Biochemist: The target is the Sigma D regulator from Oceanospirillales, possibly just one domain of it, and the binder is an 89-residue minibinder.

Target sequence: MLEKCNSAKERWGGVHKMIDGWLNERQQLIVQFCNLTASRPLDPDAAPLAEQLQGFCQVMMDYCSAGHFEIYEQLVAEAREFDDGGVEYASAVVPKLDALTGKCVDFNDRYDGSCTLEQLGKLPADLSLLGEILEERFQLEDQLIERLHTIHRETVTD

Starting binder: MSEEERRREKRRFSLLVRILKYLLRRLRRFFFNSDGGSDSADNLLYEPLLFEHAEERLLRLAERLGIDTPDVEPVFEEFEEIFELFRRR

Folding the sequences together gives this model.
């Protein structure tokens, strides 16, 4: 009874707003990544580099956390209500996102906090690899959003 | 559930716990080292909602996997203690 008082249109709109907020965080992550790659990461005197790196890791971890603990859950729950193959699609994609997040967390473990000069010397290569990881991640997330959420806009509009 | 699927889900559980422990460390640093110069306080206002969702998510996953929650209960108890201190300040 009470579930019918929460229309599919209202629920879809709530999830859409969560996704929009999350994608704004993604844009902030991309901006900070680009700013970080423009820095001189091999400069051991770079107190701004260490602060930039810590800030980047925080934004990245917040983005990944919101994805795994909130966004993917809401997308799957919504897809289950429509019962149109979206849950099966998610079961193939989410494990790939899990693996990519593991690599992001590994990066965070290396660079969130003090690093040796040897570790900082590896930062350009680690950032290059992370860029590829993030690009693949964003493509999978966009496909997940489209398949599980965006295609239903017409269905829920009266 | 296949054995491969169960192993994949256990790795996912471990990953989510790693993320949760990171968020706890960050919350501790903010609460106990707040020097007033950080503009990231707005981000901390979102973290209580994220942790509520994380607890629900992990408990559901642990139930599906047949895993007891004592490995994560101390983490969630610590989050609640810190949030109570933050709200009462």

How does the binder sit?

Structural biologist: All the structures and binding effects here come from computation, not measurement. The binder's first helix lies along a helical face of the target, presenting Leu15, Leu16, Ile19, Tyr22 and Leu23. Its Arg12, Arg18 and Arg26 pair with target aspartates. From its third helix, Ala54 meets the target's Phe69, while Arg57 and Arg60 pair with the target's Glu73. This design is our initial baseline.

Biochemist: Could Ile19→Phe, Arg26→Asn and Leu50→Ile give the binder a tighter hold on the target?

Structural biologist: No, a far looser predicted hold, with no reliable placement. In the baseline, Ile19 rests against the target's Ser65 and Phe69, Arg26 forms a salt bridge with its Asp62, and Leu50 grazes its Phe69. Crowding at 19 or the lost charge at 26 could be responsible.

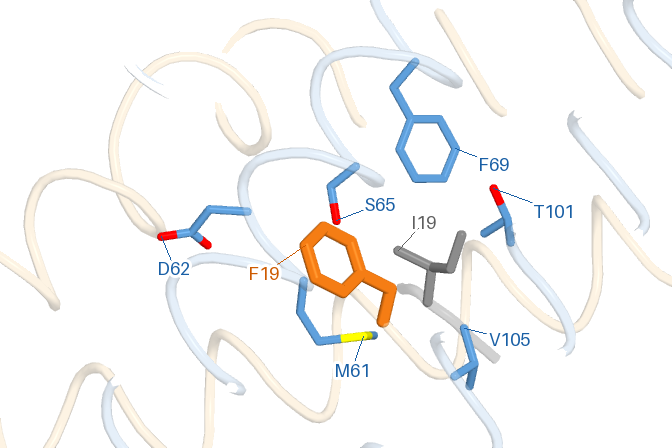
Ile19→Phe overlaid on the baseline pose near target Met61, Ser65 and Phe69, with the old side chain gray, the new one orange and target residues blue. The close-ups each come from a single predicted structure, whose polar contacts are dashed; only those that persist from model to model count as bonds in the text.

Biochemist: Would Leu15→Thr, Leu16→Ile and Tyr22→Met be a step backward?

Structural biologist: Yes, predicted binding worsens sharply, and the pose becomes uncertain. Leu15 normally covers the target's Asp98 and Thr101, Leu16 its His68 and Phe69, and Tyr22 its Met61 and Asn108. Reshaping them together may spoil the fit along the first helix.

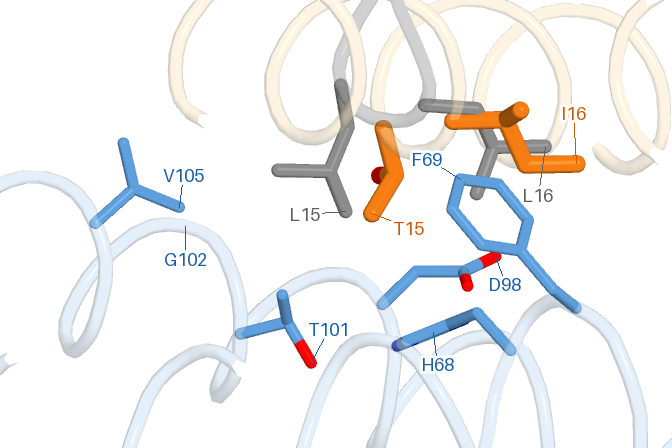
Leu15→Thr and Leu16→Ile near target His68, Phe69, Asp98 and Thr101.

Biochemist: Is Arg26→Asp expected to be affinity-enhancing or affinity-reducing?

Structural biologist: Expected to be strongly reducing, with no dependable pose. Besides pairing with the target's Asp62, the arginine lies against its Gln58 and hydrogen-bonds to that backbone. Aspartate is much shorter and probably repels Asp62.

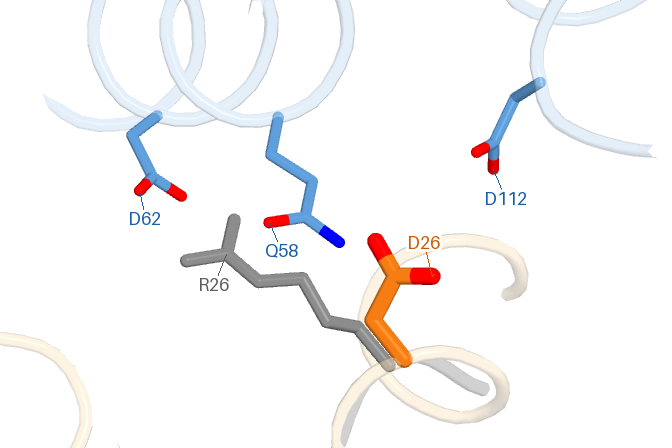
Arg26→Asp overlaid on the baseline pose near target Gln58, Asp62 and Asp112.

Biochemist: After Arg12→Asn, Tyr22→Phe and Arg57→Asn, how well is this binder predicted to bind?

Structural biologist: Far less well than before in the prediction, and its position is unclear. Neutral asparagines cannot keep the salt bridges to the target's Asp98 and Glu73, and position 22 loses its hydroxyl beside the target's Met61 and Asn108. The blame cannot be divided among them.

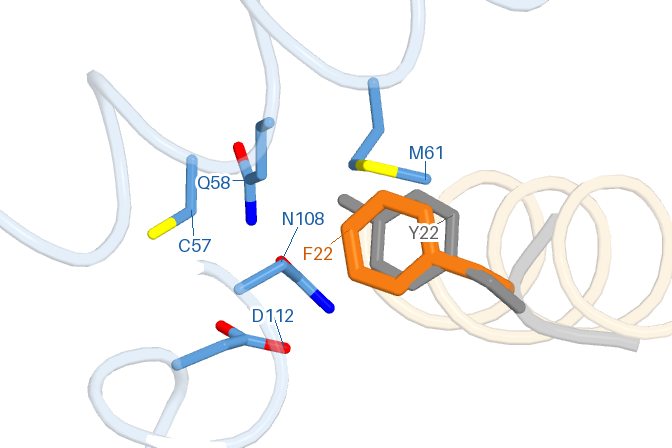
Tyr22→Phe near target Gln58, Met61 and Asn108.

Biochemist: Could Leu15→Phe, Leu16→Asn and Arg29→Glu tighten the hold?

Structural biologist: No, the modelled hold is much looser, with no convincing arrangement. Position 15 gains bulk by the target's Thr101, and 16 turns polar against its Phe69. Arg29 only brushes the target's Gln54 and Gln58, but glutamate adds negative charge near an acidic surface. Any of these might hurt.

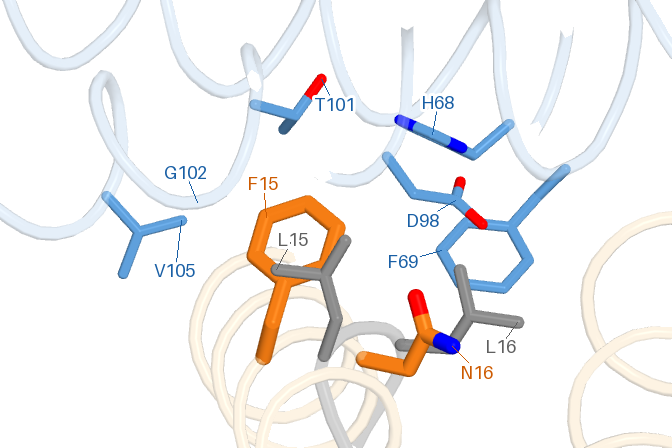
Leu15→Phe and Leu16→Asn near target His68, Phe69, Asp98 and Thr101.

Biochemist: Would Ala54→Tyr set this binder back?

Structural biologist: No, it is a predicted step forward, and becomes the baseline. Alanine reaches only the target's Phe69, whereas tyrosine also spans its Ser65 and Glu70, plausibly filling unused space. The binder's Leu20 now meets Phe69, its His53 hydrogen-bonds to Glu70, and its Arg57 to the Phe69 backbone, although the Arg60 salt bridge disappears.

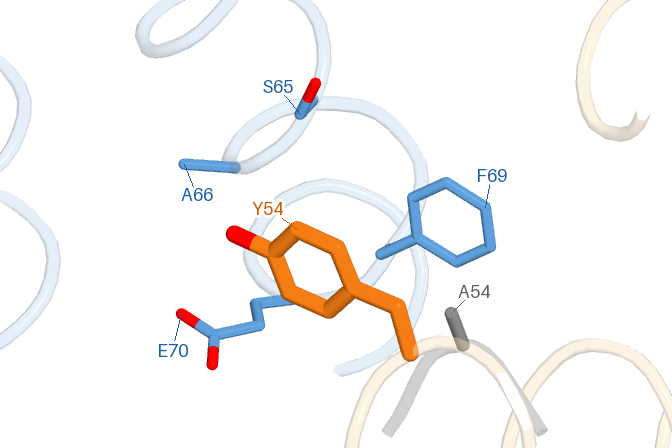
Ala54→Tyr near target Ser65, Ala66, Phe69 and Glu70.

Biochemist: Should Arg12→Pro, Leu20→Phe and Phe30→Tyr enhance or reduce affinity?

Structural biologist: They are expected to reduce it greatly, leaving no trustworthy pose. In the baseline, Arg12 lies on the target's Asp98 and Leu20 on its Phe69, while Phe30 makes no lasting contact. Proline tends to disrupt helices, making it a suspect, though a larger residue at 20 could also interfere.

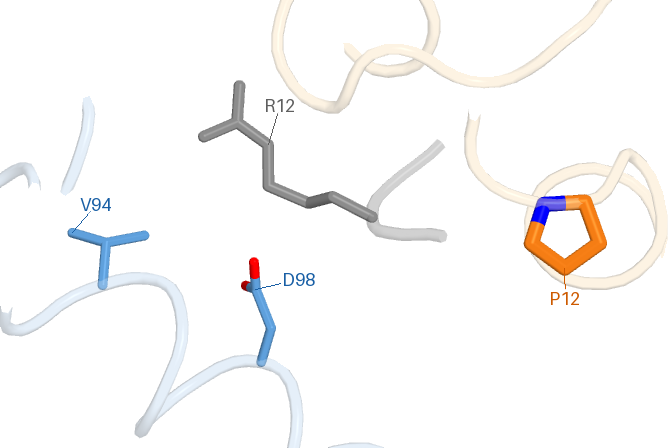
Arg12→Pro overlaid on the baseline pose near target Val94 and Asp98.

Biochemist: How well does the binder do after Leu16→Phe alone?

Structural biologist: It is predicted to bind less well than before. The ring keeps leucine's partners, the target's His68 and Phe69. However, the binder's Ile19 leaves Ser65, its Arg57 loses the backbone hydrogen bond, and its His53 switches from Glu70 to the Phe69 backbone. The extra bulk may shift neighbors in this baseline.

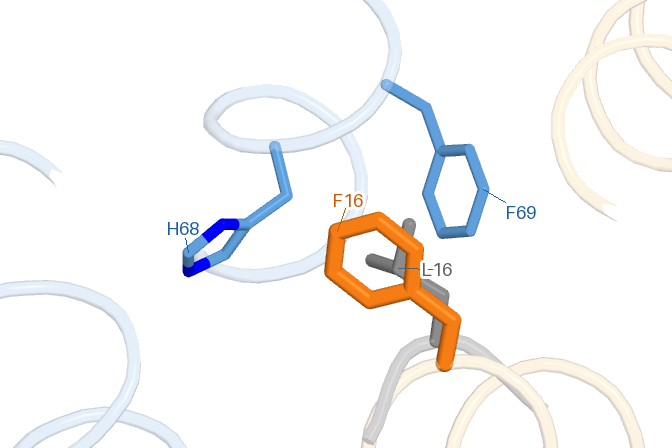
Leu16→Phe beside target His68 and Phe69.

Biochemist: Could Arg12→Ser, Arg57→Lys and Glu78→Gly give a tighter hold?

Structural biologist: No, the predicted hold stays similar, so the baseline stands. Ser12 hydrogen-bonds to the target's Asp98, where arginine rested. Lys57 retains the Glu73 salt bridge and Phe69 contact, but not the backbone bond. The binder's Tyr54 takes over from His53 in bonding to Glu70, and position 78 stays off the interface. These exchanges may roughly balance.

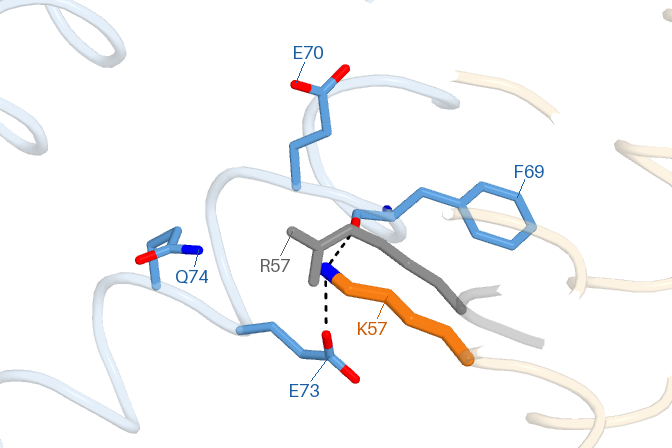
Arg57→Lys near target Phe69, Glu70 and Glu73.

Biochemist: Would Arg8→Tyr, Leu16→Ile and Arg57→Asn be a step backward?

Structural biologist: Yes, computed binding worsens greatly. Tyr8 keeps arginine's contact with the target's Pro95 and adds a hydrogen bond to its Asp98. But Ile16 misses His68, and Asn57 gives up both Phe69 and the Glu73 salt bridge. The binder's Tyr22 and Tyr54 gain backbone hydrogen bonds while leaving Asn108 and Ser65, respectively. New hydrogen bonds apparently fail to offset the losses.

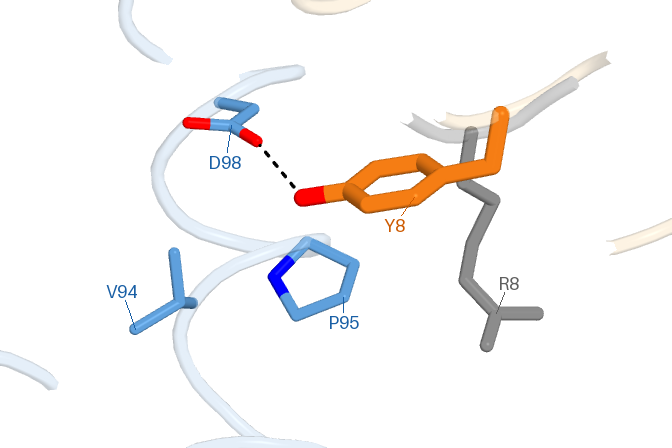
Arg8→Tyr near target Val94, Pro95 and Asp98.

Biochemist: Are Leu20→Phe, Arg26→His and Arg64→Glu expected to raise or lower affinity?

Structural biologist: Expected to lower it steeply, with the pose unresolved. Histidine, shorter and mostly neutral, is a poor substitute in the salt bridge to the target's Asp62. Phe20 might crowd its Phe69, and Glu64 puts an acid where arginine skims its Glu73. Their effects cannot be separated.

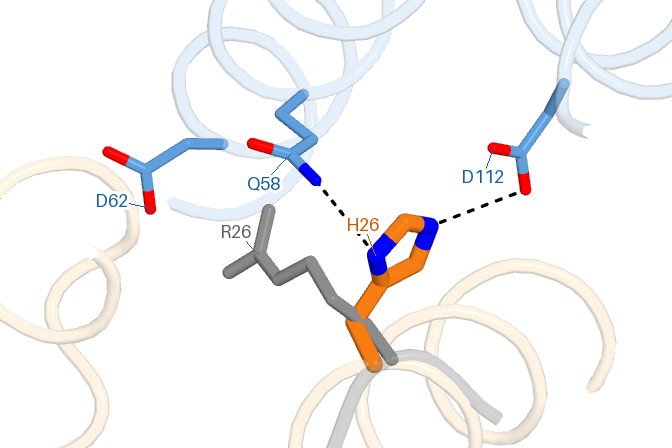
Arg26→His near target Gln58, Asp62 and Asp112.

Biochemist: After Leu23→His, Arg57→Lys and Glu78→Gly, how well is it expected to bind?

Structural biologist: Better than before, by the prediction, and all three enter the baseline. Leu23 makes only glancing contact with the target's Asp62 and Ser65, while histidine lies against the former and hydrogen-bonds to the latter. Lys57 preserves arginine's interactions and nestles against Glu73, and Gly78 has no steady partner. The binder's Ile19 moves from Ser65 and Phe69 to Met61, and its Tyr22 reaches Asp112 and the Gln58 backbone. Histidine plausibly suits this polar spot, but the earlier variant with Lys57 and Gly78 also carried Ser12, so its contribution is not isolated.

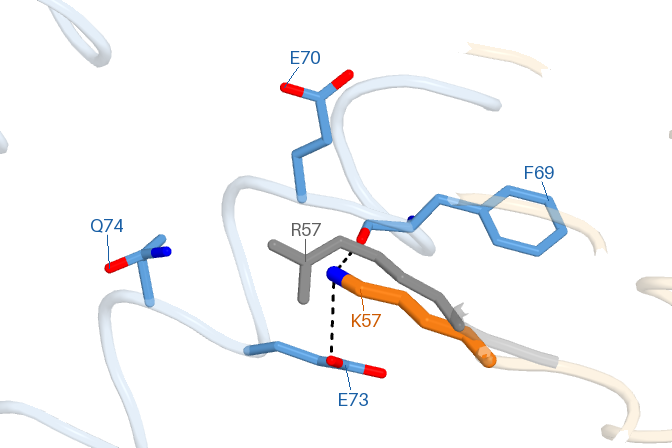
Arg57→Lys beside target Phe69, Glu70 and Glu73.

Biochemist: Could Ile19→Ser strengthen the hold?

Structural biologist: No, the predicted hold is far looser, and no reliable pose emerges. Isoleucine sits against the target's Met61, in the middle of the interface. Small, polar serine probably leaves that hydrophobic surface poorly covered.

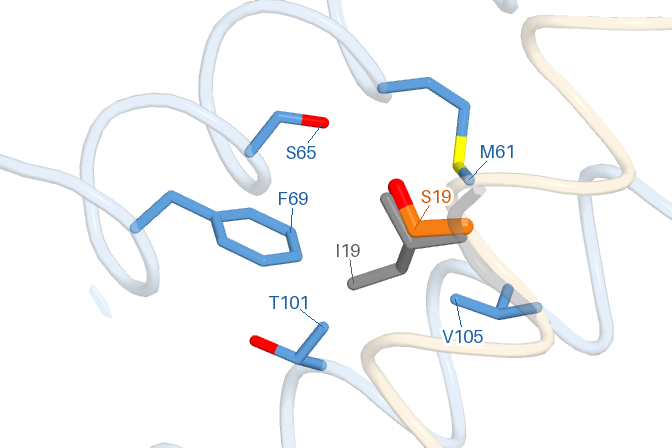
Ile19→Ser overlaid on the baseline pose near target Met61, Ser65 and Phe69.

Biochemist: Would Met1→His, Leu16→Phe and Ser38→Pro be a step backward?

Structural biologist: No, the prediction is more like standing still, and the baseline stays. Positions 1 and 38 have no stable target contact before or after. Phe16 again meets the target's His68 and Phe69; the binder's Leu20 loses Phe69, while its His53 bonds to that residue's backbone. The contacts don't settle why Phe16 is tolerated here, with both the baseline and the accompanying replacements different.

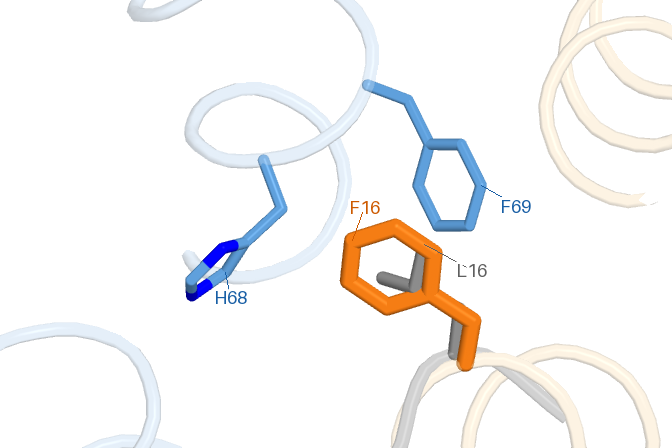
Leu16→Phe next to target His68 and Phe69.

Biochemist: Is Tyr54→Ser expected to be affinity-enhancing or affinity-reducing?

Structural biologist: Expected to be reducing, so tyrosine stays. Serine keeps the target's Phe69 but loses its Ser65 and Glu70. The binder's Ile19 regains Ser65 and Phe69, while its Tyr22 loses Asp112 and the Gln58 backbone. Serine resembles the original alanine in reach, suggesting that size matters here.

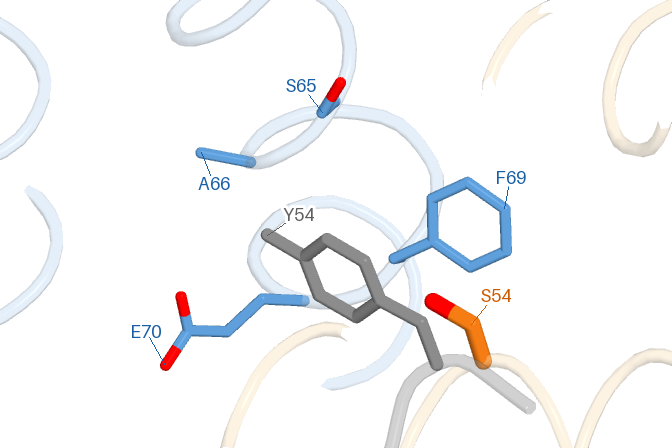
Tyr54→Ser near target Ser65, Ala66, Phe69 and Glu70.

Biochemist: Which design comes out best overall?

Structural biologist: The one carrying Leu23→His, Ala54→Tyr, Arg57→Lys and Glu78→Gly. It is predicted to bind far better than the start, with a confidently modelled interface.

Final binder: MSEEERRREKRRFSLLVRILKYHLRRLRRFFFNSDGGSDSADNLLYEPLLFEHYEEKLLRLAERLGIDTPDVEPVFEGFEEIFELFRRR

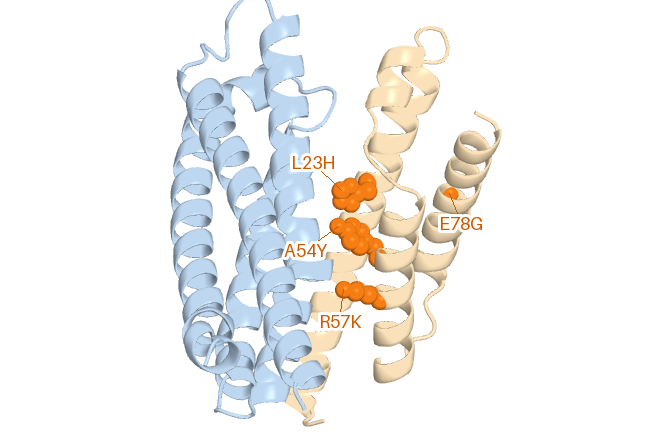
The whole final complex, with the target pale blue, the binder pale orange and side chains that differ from the start as orange spheres.

Biochemist: What does this target want from a binder?

Structural biologist: The predictions favor a hydrophobic center bordered by positive charges. On the binder, that means isoleucine at 19 against the target's Met61, leucines at 16 and 20 against its Phe69, and a large side chain such as tyrosine at 54 across its Ser65, Phe69 and Glu70. Leu15, Tyr22 and the hydrogen-bonding His23 complete the surface, though none is tested alone.

Around it, they favor arginine at 26 facing the target's Asp62, and lysine or arginine at 57 facing its Glu73. In the final model, the binder's Arg12 also pairs with Asp98, Arg18 with Asp106 and Asp109, and Arg29 with Asp112, although position 12 can take serine in at least one combination.

The clearest things to avoid are aspartate at 26 and serine at 19 or 54, and phenylalanine at 16 shows no predicted benefit. Proline in the first helix, phenylalanine at 20 and asparagine at 57 also look unfavorable, but that evidence comes only from combined replacements.